Interviewer: What is the target?

Designer: Cas2, a CRISPR-associated endoribonuclease from Bacteroidales, possibly just one domain of it. The site spans several strands and an adjoining loop. Every structure and effect on binding here is a computer prediction, presumably a reasonable guess, and none is measured.

Interviewer: The target sequence is MHILVTYDVDTTSKEGARRLRHVAKACIDYGQRVQNSVFECEVTEAQYCLLIERIKRIIDMSLDSVRFYILNKNENKRVKVIGVETAYKVNNALII

The starting binder, a nanobody numbered sequentially along its chain, is EVQLVESGGGVVQPGGSLRLSCVASRISSSLLLMAWYRQTPGNQRDWLATILYSGYSTYADSVKGRFTVSRDNAKNTVYLQMNSLRPEDTALYYCRDLIREYWGQGTLVTVSS

Modelled complex:
């Protein structure tokens, strides 16, 4: 299966910079970097689950976010997000 | 802010071909995950094809073998080559940036004799 992994890691601290490097290392095992924080990976379902669990152990769930886009025939409905979710899912409400 | 502009639509006879283009403007980064959709009046937009930055692509069964998605990353452009067109392919065609969740304005394709 082909997936696109995008991540946004808070690097305002040395710990954040370390987390960024470790997320990239986890993704390199399964694919290629196409942008600074973006990988295209080819994985089995088992490898996909392992990658998710590995990234969960690396990131700070309150500061960082990672998105997994799975290519399939049913559009992009299989998007998985871990960490901080974006305000876009707040039904277009204004953010004050 | 990304703006997507589709072009290349028009009137073509059954069995004919058209090539659609989707050009992105006001973009500070690459088009990472792009898709083509089509819509007929009164219906939802139907997914046709998706393409990764690398060019790896997937297709809906309804168009597989007739439609081909491609891209030119230097021009921030995605293409849809449509061959063996049928009257059922008559629709408004849209590109979409699946990361930023932007739609283009659409380009009309009419297949009729």
């Amino acid at each position: 299966m082909h997936i696109l992994v995008t991540y946004d890691v808070d690097t305002t601290s040395k710990e954040g910079a370390r987390r960024l490097r470790h997320v990239a290392k986890a993704c390199i095992d399964y694919g290629q970097r196409v942008q600074n924080s973006v990988f295209e990976c080819e994985v089995t379902e088992a490898q996909y689950c392992l990658l998710i669990e590995r990234i969960k152990r690396i990131i700070d769930m309150s500061l960082d976010s990672v998105r997994f886009y799975i290519l399939n025939k049913n559009e992009n409905k299989r998007v998985k997000v871990i960490g901080v979710e974006t305000a876009y899912k707040v039904n277009n409400a204004l953010i004050i | 802010e990304v703006q997507l502009v589709e072009s290349g639509g028009g009137v073509v006879q059954p069995g004919g071909s058209l090539r659609l283009s989707c050009v992105a403007s006001r973009i500070s980064s690459s088009l990472l995950l792009m898709a083509w959709y089509r819509q007929t009046p009164g219906n939802q937009r139907d997914w046709l094809a998706t393409i990764l930055y690398s060019g790896y692509s997937t297709y809906a069964d309804s168009v597989k073998g007739r439609f081909t998605v491609s891209r030119d990353n230097a021009k921030n452009t995605v293409y849809l080559q449509m061959n063996s067109l049928r009257p059922e392919d008559t629709a408004l065609y849209y590109c979409r940036d699946l990361i930023r969740e932007y739609w283009g304005q659409g380009t009309l394709v009419t297949v009729s004799s």

How do they meet?

Designer: Binder L32, L33, L52 and I99 cover strand residues, including target L4, V38, Y69 and L71. CDR2 hydrogen-bonds to target H2 and E40, while the framework meets the loop around target K73 and E75.

Interviewer: What does the binder mutation S54R do to the strength of the complex?

Designer: Nothing notable, in the prediction. Arginine keeps the backbone hydrogen bond to target E40, trades serine's side-chain bond for one to Q32, and reaches V34. The exchange seems even, so the starting design remains the incumbent, our best so far.

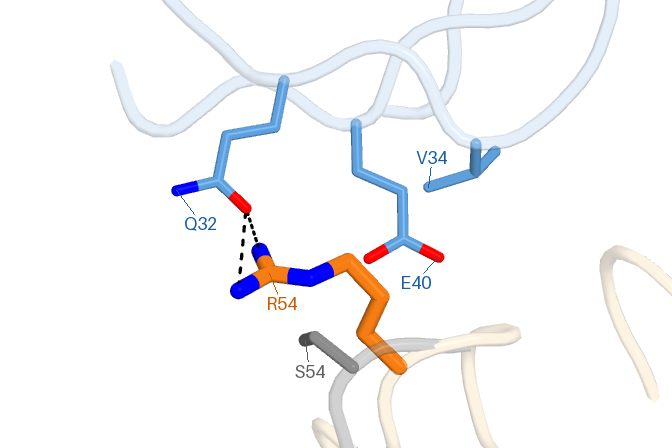
S54R near target Q32, V34 and E40, with the old side chain gray, the new one orange and target residues blue. The close-ups each come from a single predicted structure, whose polar contacts are dashed; the discussion ignores those that don't recur across predictions.

Interviewer: Does the binder bind better with L52S+Y53R+Y59R+I99V?

Designer: No, it is predicted to be far worse, with no reliable placement on the target. Binder L52 normally nestles among target H2, L4, E40 and L71. Serine probably cannot fill that space, though the other mutations may contribute.

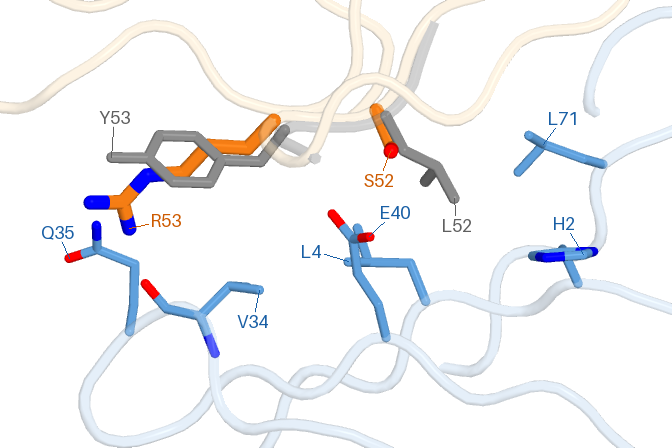
L52S+Y53R overlaid on the earlier pose, near target H2, L4, V34, E40 and L71.

Interviewer: How should L32I+L33K+L52R+Y53L rank against the incumbent?

Designer: Far below it in predicted binding, and its pose is uncertain. Positive charges replace the leucines that cover target L4, Y69 and L71. Burying charge against such oily surfaces is usually costly.

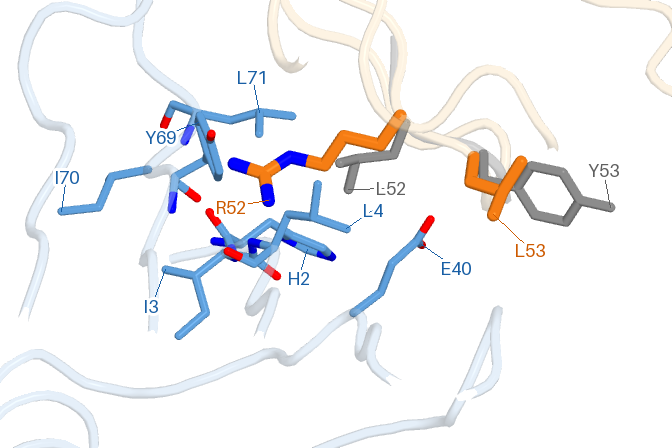
L52R+Y53L overlaid on the earlier pose, near target H2, L4, E40 and L71.

Interviewer: What does S30R+L52F+Y53I+L98M do to the complex?

Designer: It weakens it greatly in the model, leaving no trustworthy pose. Phenylalanine is hydrophobic but may be too bulky at 52. However, each mutant that alters binder L52 also alters Y53, which lies against target V34, so their roles cannot be separated.

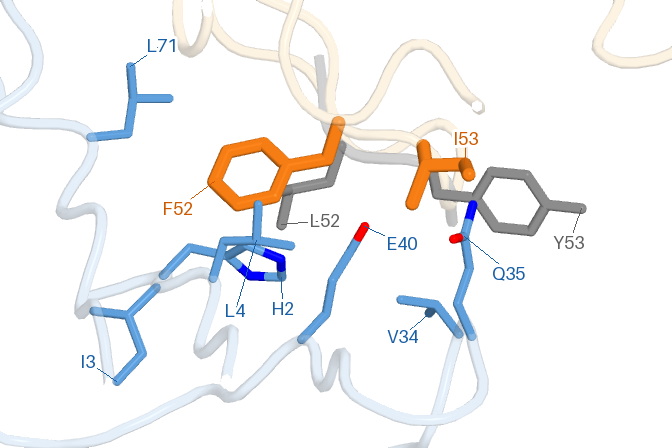
L52F+Y53I near target H2, L4, V34, E40 and L71.

Interviewer: Does T58I give better binding?

Designer: No, it is expected to be about the same. Isoleucine keeps threonine's contact with target L71 and adds N72, while binder T50 loses touch with L71. The incumbent stays.

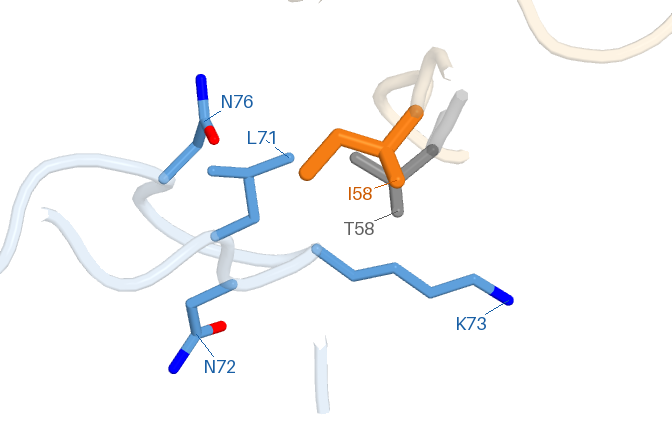
T58I near target L71, N72, K73 and N76.

Interviewer: Where does Y56W rank?

Designer: Above the incumbent in predicted binding, so it takes over. Like tyrosine, this CDR2 tryptophan hydrogen-bonds to target H2 and rests against H2 and L71. Its broader ring may cover them better, but the contacts alone don't explain the gain.

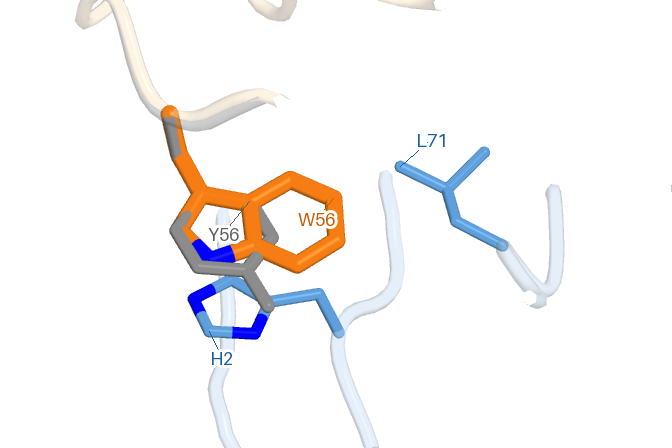
Y56W near target H2 and L71, with the old binder overlaid on the new pose.

Interviewer: What does L98E do to the strength of the complex?

Designer: It strengthens it, by prediction, and is carried forward. In the incumbent, this CDR3 leucine only grazes target Y69, whereas glutamate forms a salt bridge with target K77. The pose shifts, and binder T58 now hydrogen-bonds to the backbone of target N72 and N74. Both gains plausibly outweigh the lost bond between binder S30 and target Q35.

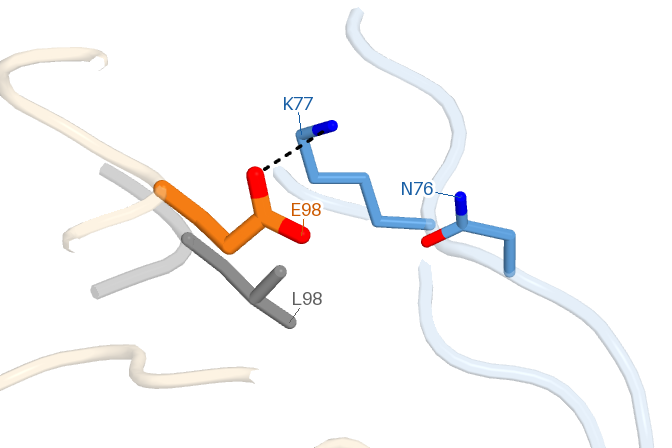
L98E near target N76 and K77.

Interviewer: Does the binder do better with W56R?

Designer: No, the computed binding is far worse. Arginine gains a salt bridge with target E42 but loses the hydrogen bond to H2 and the contact with L71. The binder shifts, and its framework lets go of target E75 and N76. The new charge pair apparently cannot replace an aromatic ring here.

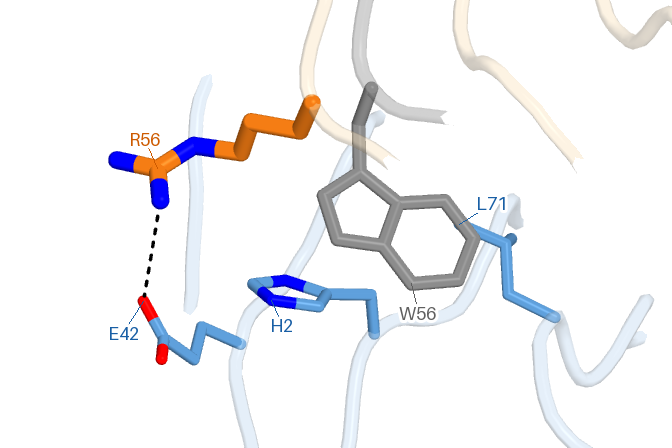
W56R near target H2, E42 and L71.

Interviewer: How does T58D rank?

Designer: Below the incumbent, the model suggests. Aspartate loses threonine's hydrogen bonds to the target's loop backbone and only brushes K73, while binder W56 loses its bond to target H2. Isoleucine was tolerated before those loop bonds formed, so either their loss or the added charge could be responsible.

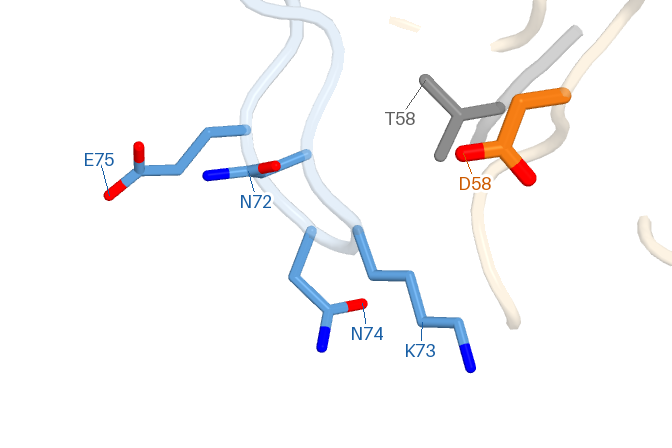
T58D near target N72, K73, N74 and E75.

Interviewer: What is the effect of S29D+L32Y+L33D+I99N?

Designer: A large predicted weakening, with no dependable pose. Binder L33 and I99 normally cover target L4, Y69 and L71 between them. Aspartate and asparagine probably suit that hydrophobic patch poorly, though neither is tested alone.

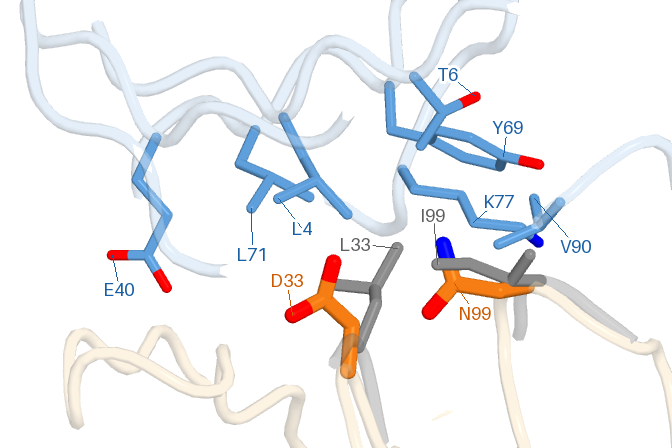
I99N+L33D overlaid on the earlier pose, near target L4, Y69, L71 and V90.

Interviewer: Does S28Y+S29P+E98K+R100K bind better?

Designer: No, it is modelled as worse. Lysine at 98 removes the salt bridge to target K77 and brings a like charge into the area. The pose shifts, and the framework loses target N76. The other mutated positions make little contact, so I suspect the charge reversal.

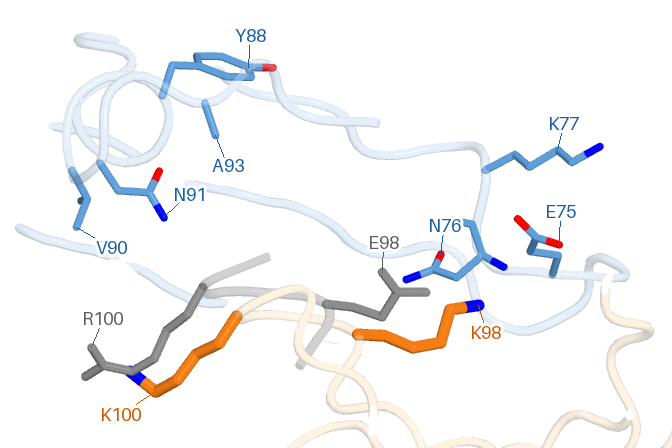
E98K+R100K near target E75, N76, K77 and A93.

Interviewer: Where does R100W stand against the incumbent?

Designer: Level with it in predicted binding, so it is not kept. Arginine only skims target A93, while tryptophan leans against Y88. That extra contact at the edge of the site seems to add little.

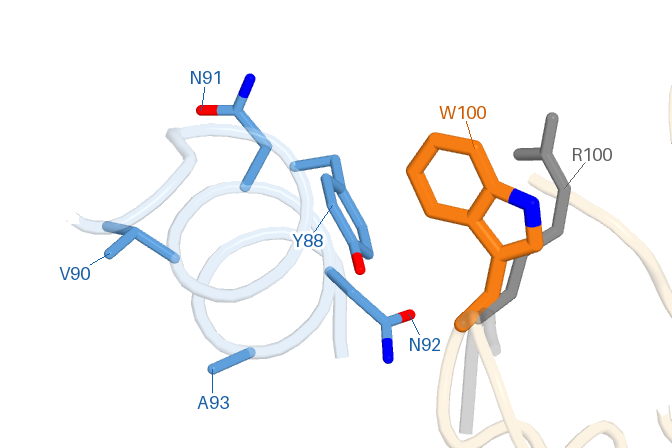
R100W near target Y88, V90 and A93.

Interviewer: What does L33Q do to the complex?

Designer: It sharply weakens the predicted binding, and the binder can no longer be placed reliably. This CDR1 leucine sits against target Y69 and L71. Glutamine is of similar size but polar, which suggests the position needs hydrophobicity.

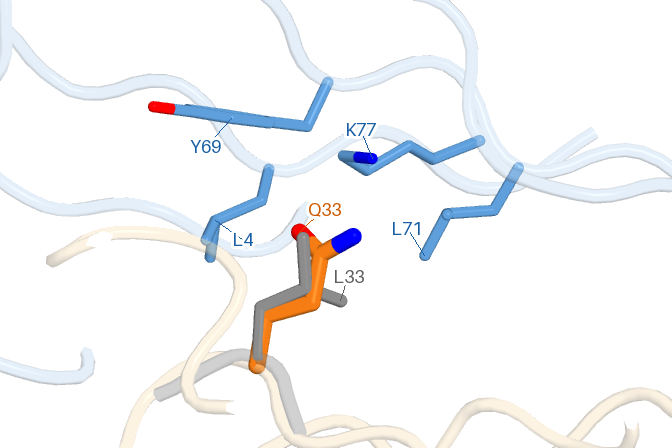
L33Q overlaid on the earlier pose, near target L4, Y69, L71 and K77.

Interviewer: Is binding better with S28A+T50S+S54R+E101Y?

Designer: Yes, it is predicted to be better, and this mutant becomes the incumbent. Binder Y101 lies against target K77, where glutamate had no lasting contact. R54 again reaches target Q32 and V34, while positions 28 and 50 hardly engage. S54R alone was neutral in the starting design, so the tyrosine is a tempting explanation, but nothing isolates it.

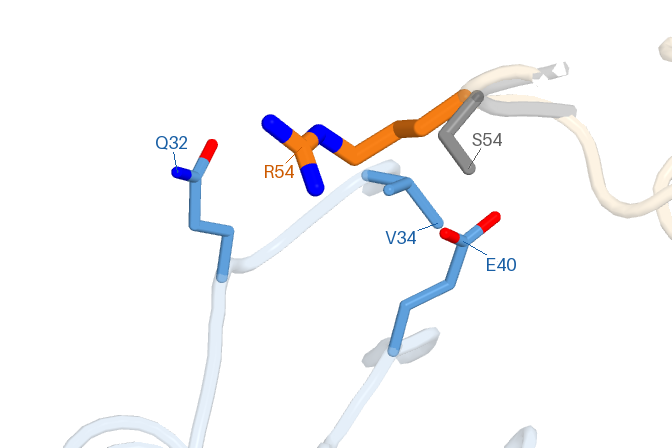
S54R near target Q32, V34 and E40.

Interviewer: How should L32F+Y59G+E98L+I99F rank?

Designer: Far below the incumbent in computed binding. The phenylalanines touch more of the target, adding V34, L4 and T6. But leucine at 98 loses the salt bridge to target K77, and binder L52 loses target L4. The missing charge or crowding by the rings could be the cause.

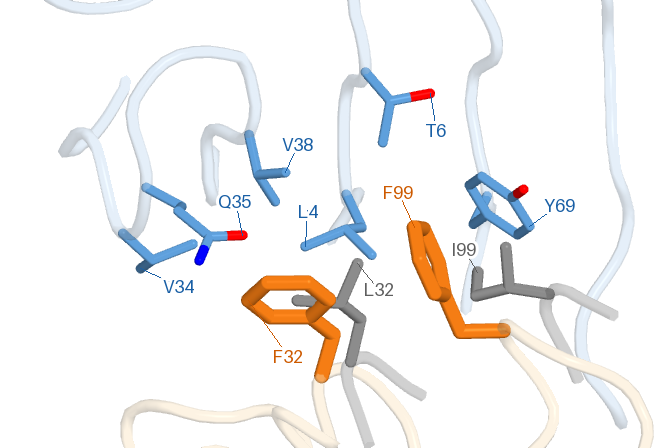
L32F+I99F near target L4, T6, V34, Q35, V38 and Y69.

Interviewer: What does Y102F do to the strength of the complex?

Designer: Nothing notable is predicted, and the incumbent stays. This CDR3 tyrosine has no persistent target contact, and phenylalanine only grazes target N91, so the hydroxyl seems dispensable.

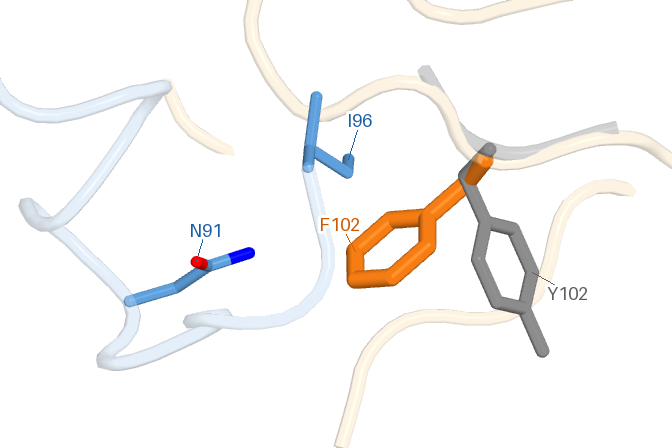
Y102F near target N91 and I96.

Interviewer: Does S50G+R54Y+I99V+R100L improve binding?

Designer: No, it is expected to be far worse. Tyrosine keeps most of R54's contacts, trading the hydrogen bond to target Q32 for one to the backbone of R33, and valine still touches target Y69. Yet the pose shifts, and binder Y37 and W47 lose contacts with the target's loop. That may be the cost, but no single mutation can be blamed.

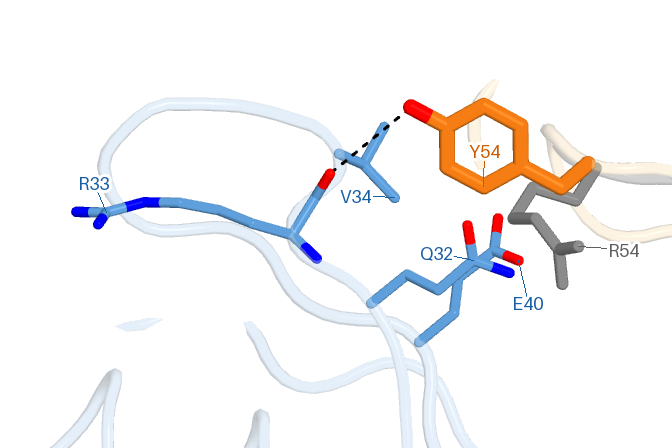
R54Y near target Q32, R33, V34 and E40.

Interviewer: How does L33A rank?

Designer: Far below the incumbent, by prediction. Alanine keeps target Y69 but loses L71 and K77, and the binder moves. Taken with L33Q, this suggests the position needs both bulk and hydrophobicity.

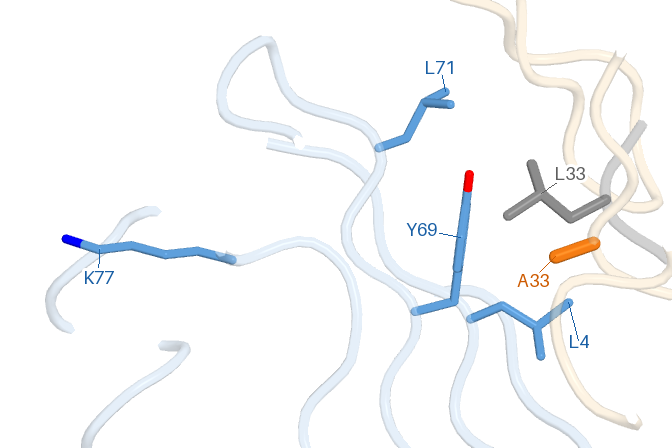
L33A near target L4, Y69, L71 and K77.

Interviewer: Which design is best overall?

Designer: The one carrying S28A+T50S+S54R+Y56W+L98E+E101Y. It is predicted to bind far better than the start, with a confidently modelled interface.

Its sequence is EVQLVESGGGVVQPGGSLRLSCVASRIASSLLLMAWYRQTPGNQRDWLASILYRGWSTYADSVKGRFTVSRDNAKNTVYLQMNSLRPEDTALYYCRDEIRYYWGQGTLVTVSS

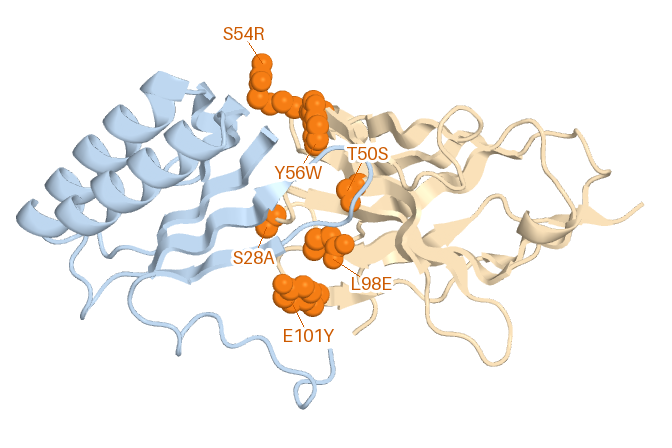
The whole final complex, with the target pale blue, the binder pale orange and side chains that differ from the start as orange spheres.

Interviewer: So what does this target want from a binder?

Designer: The predictions favor hydrophobic cover over target L4, Y69 and L71, most clearly from binder L33, and probably from L52 and I99. They favor tryptophan at 56 against target H2 and L71, and glutamate at 98 opposite target K77, perhaps helped by tyrosine at 101. The best design also keeps backbone hydrogen bonds from binder 53 and 54 to target E40, with Y37, W47 and T58 holding the target's loop.

They disfavor a polar or tiny residue at 33, arginine at 56, aspartate at 58, and combinations that replace L52 and Y53 or remove the acid at 98. Extra contacts at the rim, from 100 or 102, bring no notable predicted gain.